# Mutating a nanobody against a pyridoxamine 5'-phosphate oxidase family protein

The starting design was a 123-residue nanobody with no well-defined position on its target, a bacterial pyridoxamine 5'-phosphate oxidase family protein. All structures and binding outcomes here were predicted by computation, not measured.

Target sequence: MAKPDTDEIRNILKGLFSSQNLAVLSTHQDGQPYASLVAFVASDDLRQIYFATPNTTRKYANLMTDSRVAFLIDSRLNEESDLHSAIAVTAMGSATEIDKAVNNRFMAQYLDKHPYLESFIKSPTCSWIRVDIASYYLVRRFQNVMELHLDQ

Starting binder: QVQLVESGGGLVQAGGSLRLSCAASGATFSLAAITWFRQAPGKEREFVAAVGWDVDLTTYLPSVKGRFTISRDNAKNTVYLQMSSLKPEDTAVYYCGGPTENSLGGLYGYDYWGQGTQVTVSS

Predicted complex (target, then binder):
């Protein structure tokens, strides 16, 4: 069977993204890394991740200057069992600001996932960001690494 | 912990000016921005202006743009709201909030709030 690992990683990613509300977003300023939290939603085909951010933050300034970003999304509980049970994914892609006035189904999905953030996303300070994902790197159990490349 | 203290409110005639201050103390490295909100009696809290703590990005409520100016003095850990051409509809309690980079924003996402300062604009 040519693709059982591809179907398996896609199912693991979908399960992780449905169960996790926050991602660590990595941006940079001239190579200096910066990490911050965002609430996110992923497309069903795993090609895009969306989030909202205040537009006066370091993460926004960074991604407007250089669109290359990464996410870390994980299932950790901050307990000792995480070393054996938690899964983590690195998602790498390019960020683009999307006009909030143009309704799309992903903003509706974002609010379905995060219904308490309606006032946040409607705020004049809030920018809507799409990340087009190039690759996922999934680690589960110690040393079990899986990769999914979308644009190669 | 970060603490925020507003000052500079008062009574002013329409067309006048006031300068509000939001002084931050404590572990300010965690702040992402300082945001001014206002709340008039019987109304919901309303965003007024924001400035990034370490970045030169500003945002204004459209009805105050051109009349209000937000600025930052990093040496004093203080953010100012210069209000000009004040109107009676600007009457409200003004307060500042300090979201962290890990805050999701909005009223419930702000980690730090000041006590508020009353601005009253008489006709």
């Amino acid at each position: 069977m040519a693709k059982p690992d591809t179907d398996e990683i896609r199912n693991i990613l979908k399960g992780l993204f449905s169960s996790q509300n926050l991602a660590v977003l990595s941006t940079h300023q001239d190579g200096q890394p910066y990490a911050s939290l965002v609430a996110f939603v992923a497309s069903d085909d795993l090609r895009q991740i969306y989030f909202a951010t205040p537009n006066t933050t370091r993460k926004y300034a960074n991604l407007m200057t250089d669109s290359r970003v990464a996410f870390l999304i994980d299932s950790r509980l901050n307990e000792e069992s995480d070393l054996h049970s938690a899964i983590a994914v690195t998602a790498m892609g390019s960020a683009t600001e999307i006009d909030k006035a143009v309704n799309n189904r992903f903003m509706a999905q974002y609010l379905d996932k995060h219904p308490y953030l309606e006032s946040f996303i409607k705020s004049p300070t809030c920018s809507w960001i799409r990340v087009d994902i190039a690759s996922y790197y999934l680690v589960r159990r110690f040393q079990n690494v899986m990769e999914l490349h979308l644009d190669q | 912990q970060v603490q925020l203290v507003e000052s500079g409110g008062g009574l002013v005639q329409a067309g006048g000016s006031l300068r509000l201050s939001c002084a931050a103390s404590g572990a300010t490295f965690s702040l992402a921005a300082i945001t001014w909100f206002r709340q008039a009696p019987g109304k919901e809290r309303e965003f007024v202006a924001a400035v990034g703590w370490d970045v030169d990005l500003t945002t204004y409520l459209p009805s105050v743009k051109g009349r209000f100016t937000i600025s930052r003095d990093n040496a004093k850990n203080t953010v100012y709201l210069q209000m000009s051409s004040l109107k009676p509809e600007d009457t409200a309690v003004y307060y500042c909030g300090g979201p962290t980079e890990n805050s999701l924003g909005g009223l419930y996402g702000y980690d730090y709030w000041g006590q508020g300062t009353q601005v009253t604009v008489s006709s």

Residues were numbered sequentially along each chain, not by an antibody scheme. Each round was built on the running best and compared with it.

## The binder's CDR2 and CDR3 loops

Round 1 made G52->N + L107->E, in CDR2 and CDR3, where neither old residue had assignable contacts. Within the binder, this change increased predicted affinity for the target and became the running best. N52 hydrogen-bonded to the backbone of target N55 and lay against target T56, while E107 found no consistent partner. The asparagine amide may have anchored the pose, though neither mutation was tested alone.

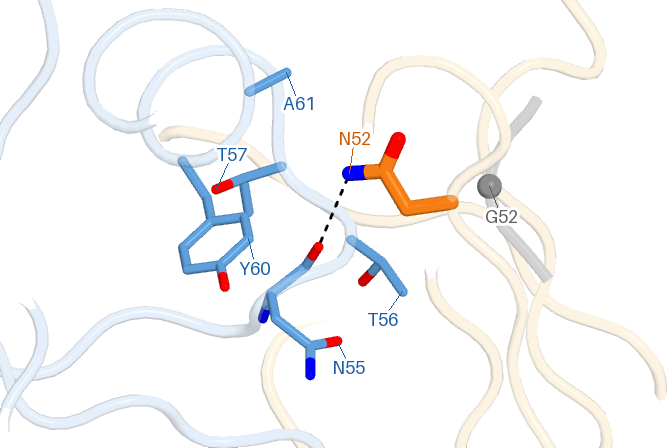
G52->N near target N55, T56 and T57, with the old side chain gray, the new one orange and target residues blue. In every panel, a dashed line is a polar contact in that particular model; the text follows the consensus of the predictions, so the two can differ.

Round 2 made E101->F. The glutamate had hydrogen-bonded to target Y34 and the backbone of target R58 and K59, and formed a salt bridge with K59. This mutation tended to worsen modelled binding greatly and was dropped. The binder lost its defined position, probably because a phenyl ring cannot replace a carboxylate's hydrogen bonds.

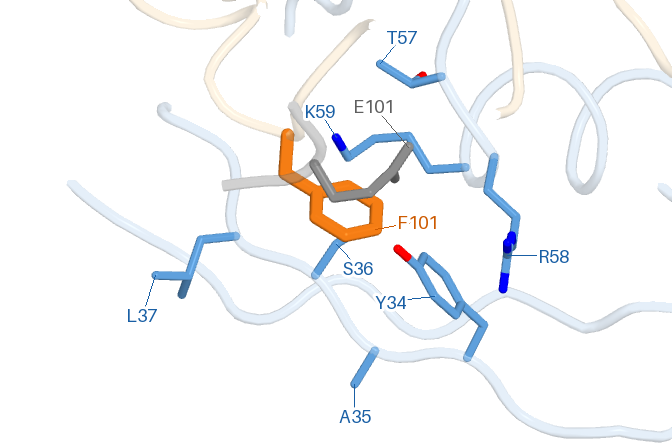
E101->F near target Y34, T57, R58 and K59.

Round 3 combined T58->A + P99->F + N102->G + Y108->V. P99 had rested on target T56 and T57, N102 had hydrogen-bonded to the target L37 backbone, and the other two had lacked stable contacts. The thing to know about this set is that it strengthened the predicted interaction, and all four were kept.

In a shifted pose, F99 lay against target P54 and T57, G102 grazed target S36 and L37, V108 grazed target Y116 and L117, and binder A58 stayed free. Binder T59 gained a hydrogen bond to target N55 and E107 reached target F120, although binder E101 lost its salt bridge and V55 left target Y60. Added nonpolar contact may have outweighed the losses, but no single mutation could be credited.

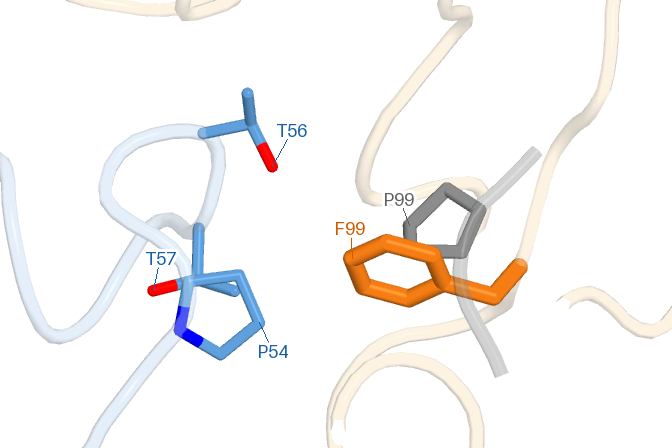
P99->F near target P54, T56 and T57.

## Around target residues 54 to 60

Round 4 made A50->R in CDR2, where alanine had brushed target T56 and T125. The change sharply decreased the binder's predicted affinity, so A50 stayed. No reliable placement emerged, suggesting that a long, charged side chain did not fit between these two target loops.

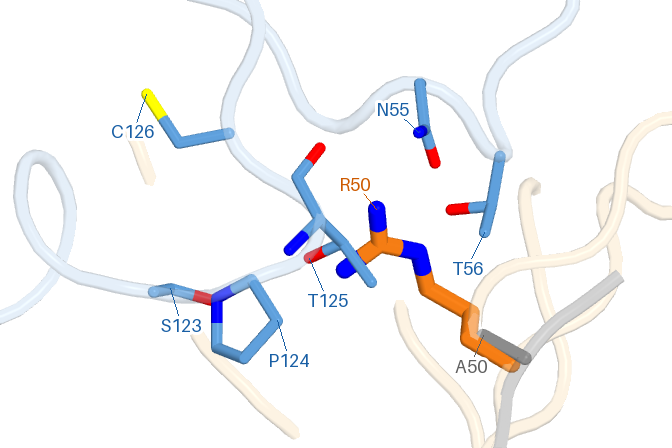
A50->R near target N55, T56, P124 and T125.

Round 5 brought L57->R, replacing a CDR2 leucine that had leaned on target N55 and Y60. This tended to make computed binding far worse and was discarded. The complex became uncertain, perhaps because arginine traded compact hydrophobic contact with the tyrosine for a charge that was costly to bury.

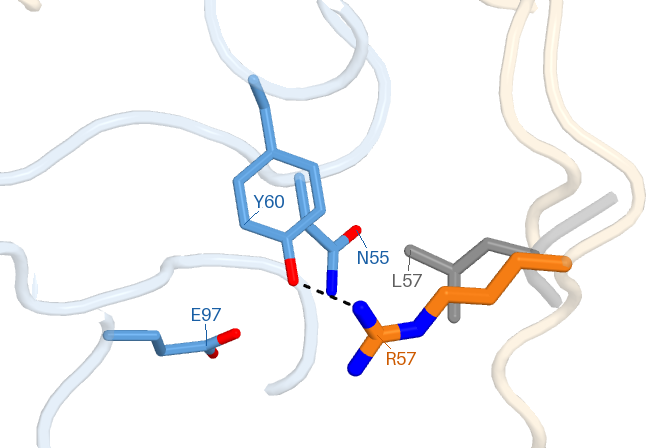
L57->R near target N55, Y60 and E97.

Round 6 made E107->I, where glutamate had lain against target P54 and F120. The thing to know here is that the predicted interaction was left about the same, and the running best kept E107. Isoleucine contacted target L117 and F120, and binder E101 regained its salt bridge with target K59. Charge at binder position 107 therefore seemed dispensable.

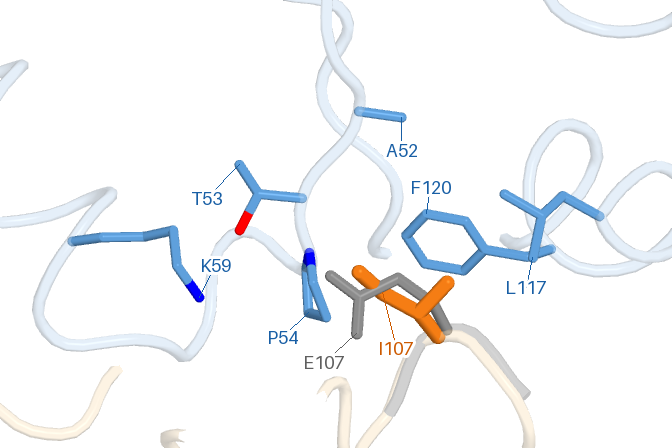
E107->I near target P54, L117 and F120.

Round 7 paired N52->T + E101->D. N52 had hydrogen-bonded to the target backbone at N55 and T57, and E101 had done so at R58 and K59. Within the binder, the double change greatly decreased expected affinity and was rejected. No dependable pose remained. Both replacements were polar but shorter and may have fallen short of the backbone, though their effects were not separated.

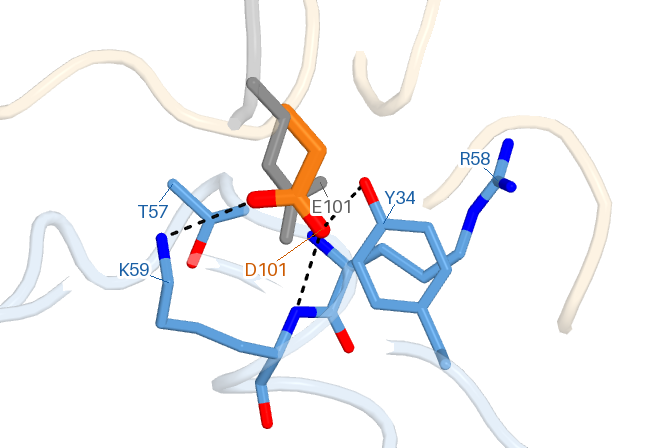
E101->D near target Y34, T57, R58 and K59.

Consider round 8, V51->L + E107->D, where V51 had skimmed target T56 and E107 had contacted target P54 and F120. The pair tended to worsen predicted binding severely and was set aside. L51 had no lasting contact, and D107 retained only target F120. Binder T59 also came away from target P124, and binder L104 from target L22, suggesting a wider disturbance that either mutation could have caused.

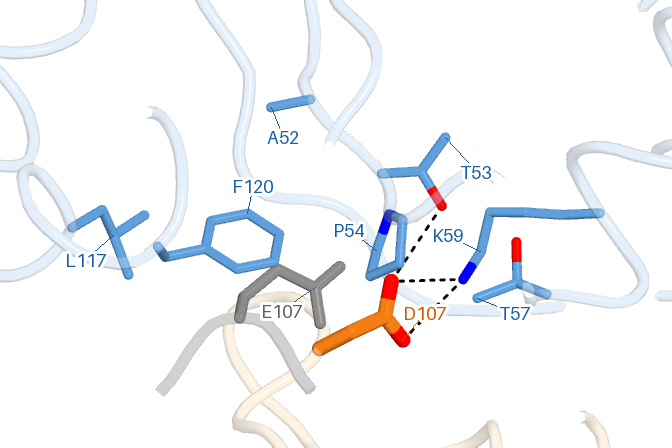
E107->D near target P54, L117 and F120.

Round 9 made A50->V + V51->Q + G106->S + E107->L. The first two old residues had lightly touched target T56, with A50 also near target T125, while G106 had grazed and E107 had rested on target P54 and F120. The main finding was a much weaker modelled interaction, and none was kept. The binder had no clear placement. Extra bulk at its small residues 50 and 106 was a possible, unisolated cause.

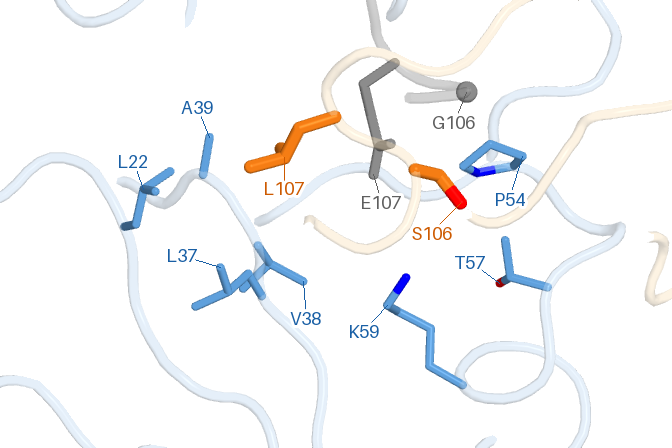
G106->S + E107->L near target L22, V38 and P54.

## The flanks at target P124 and F120

Round 10 made T59->I, removing a CDR2 threonine that had hydrogen-bonded to target N55 and touched target P124. The change steeply decreased the binder's predicted affinity, so T59 remained. The pose became unresolved. Isoleucine is also branched but is larger and has no hydroxyl, so the lost hydrogen bond or crowding was probably responsible.

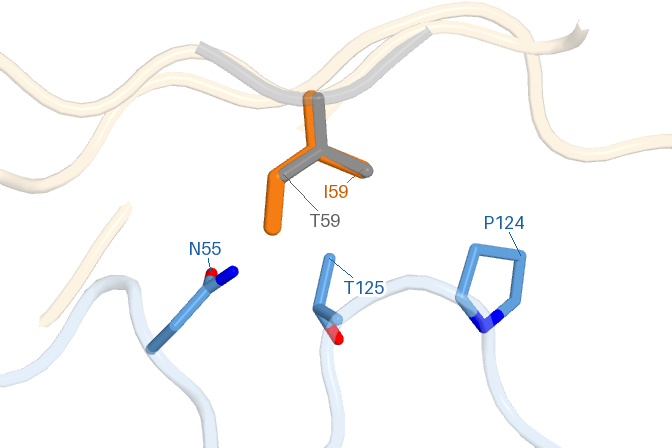
T59->I near target N55, P124 and T125.

Consider round 11, G106->L, at a CDR3 glycine that had only brushed target P54 and F120. It tended to worsen computed binding greatly and was not retained. The binder could no longer be placed with certainty, perhaps because its loop needed glycine's small size or backbone freedom.

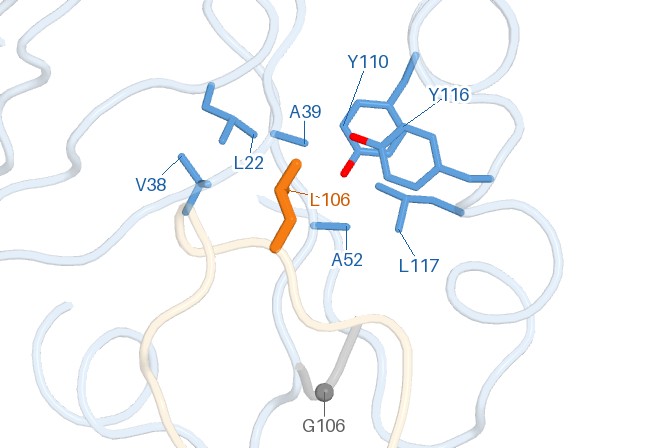
G106->L near target L22, V38, Y116 and L117.

## Target R58 and the strands facing CDR3

Round 12 made D54->W in CDR2, where aspartate had formed a salt bridge with target R58. The thing to know about this mutation is that it strengthened the predicted interaction, giving a new running best. Tryptophan lay against target T57 and R58, and binder E101 recovered its salt bridge with target K59. A broad ring covering the arginine was plausibly worth more than an ion pair competing with water.

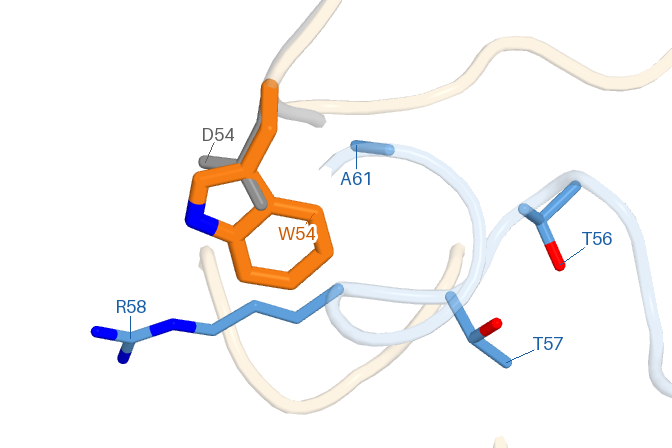
D54->W near target T57, R58 and A61.

Round 13 paired G106->L + V108->P. G106 had made glancing contact with target P54 and F120, and V108 with target Y116 and L117. Within the binder, this change greatly decreased modelled affinity and was dropped. L106 reached target L22 and L117, and P108 met target F120, but binder E101 lost its hydrogen bonds to the target backbone and T59 left target P124. The new hydrophobic contacts apparently came at the expense of more valuable ones.

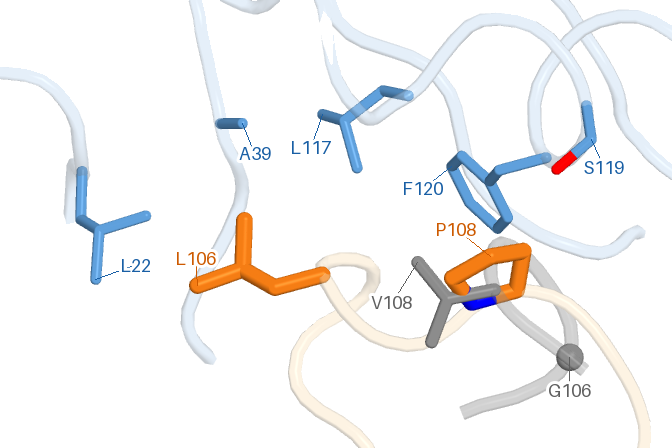
G106->L + V108->P near target L22, L117 and F120.

Round 14 made F99->W + E101->S + L104->H + G105->Q. F99 had covered target P54 and T57, E101 had engaged target Y34 and T57 through K59, L104 had sat against target L22 and V38, and G105 had skimmed target P54. The set tended to make predicted binding much worse and was discarded. W99 kept only target P54, Q105 met target L37, and S101 and H104 held no stable contacts. Losing a polar and a hydrophobic anchor together was a likely explanation, though individual effects were unknown.

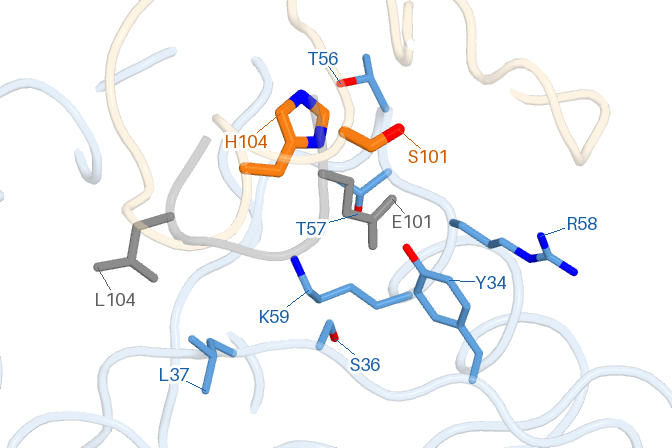
E101->S + L104->H near target Y34, L37, R58 and K59.

Round 15 made T100->D at a CDR3 position with no persistent target contact. The point to note is that it strengthened the computed interaction and was carried forward. D100 had no steady partner either, but in CDR1, A32 now touched target T57 and A33 formed a backbone-to-backbone hydrogen bond with target T56. The aspartate's own contacts did not explain the gain, which may have come from altered loop shape.

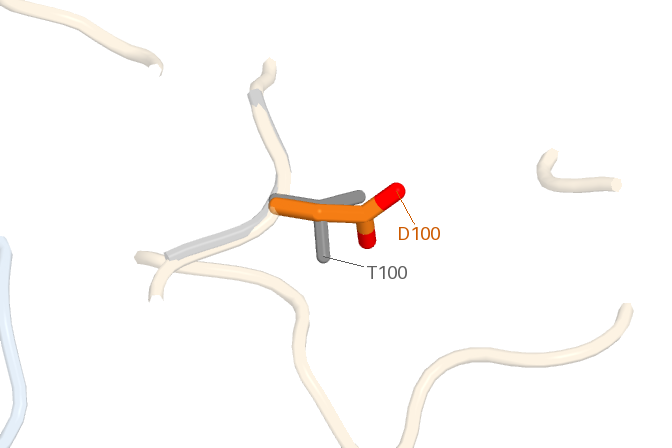
T100->D, with no target residue near enough to draw.

Round 16 made S103->K, where serine had just reached target L37. The change did not appreciably alter the binder's predicted affinity, and S103 stayed. Lysine touched the same leucine just as lightly, suggesting that its extra length pointed toward solvent.

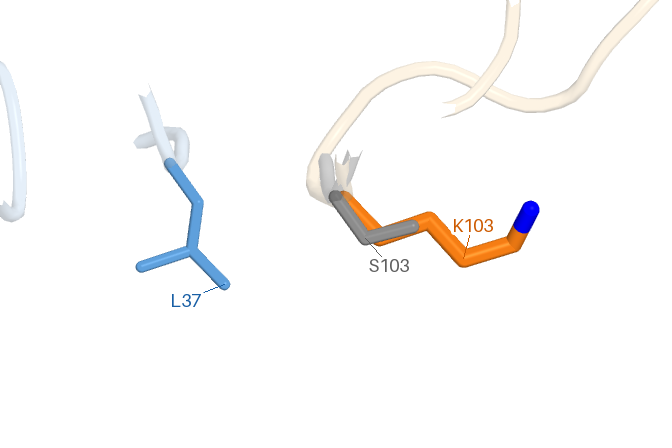
S103->K near target L37.

## The whole interface

The best design overall came from round 15 and carried G52->N + D54->W + T58->A + P99->F + T100->D + N102->G + L107->E + Y108->V. It was predicted to bind far better than the start, with a confidently modelled interface.

Final binder: QVQLVESGGGLVQAGGSLRLSCAASGATFSLAAITWFRQAPGKEREFVAAVNWWVDLATYLPSVKGRFTISRDNAKNTVYLQMSSLKPEDTAVYYCGGFDEGSLGGEVGYDYWGQGTQVTVSS

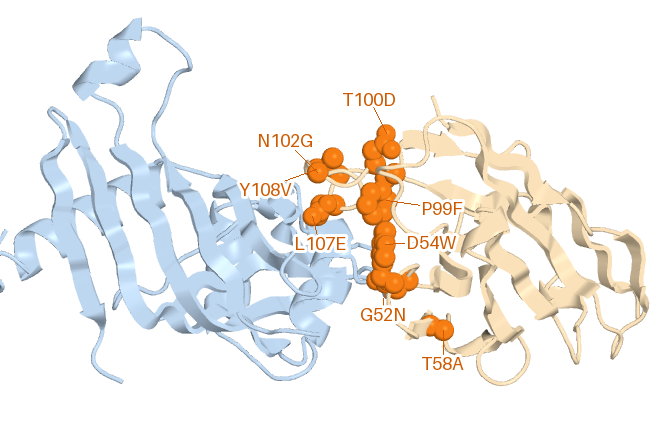
The final complex, with the target pale blue, the binder pale orange and side chains that differ from the start as orange spheres.

The predictions favored a binder that gripped the target backbone from N55 to K59, using asparagine at binder position 52, glutamate at 101 and the backbone of A33. Binder T59 added a hydrogen bond to target N55, and the G102 backbone paired with that of target L37.

Around this polar core, they favored aromatic and hydrophobic side chains: W54 on target T57, R58 and A61, F99 on target P54 and T57, L57 on target Y60, and L104 on target L22 and V38. Framework F47 covered target P124 and T125 but was never varied. Aspartate was preferred to threonine at binder position 100, while 103 accepted serine or lysine and 107 accepted glutamate or isoleucine.

The predictions argued against arginine at binder positions 50 and 57, isoleucine at 59, phenylalanine at 101 and leucine at 106. Shorter residues at 101 also fared poorly, though only in combinations. Overall, they favored keeping binder positions 50 and 106 small and adding bulk only where the central hydrogen bonds survived.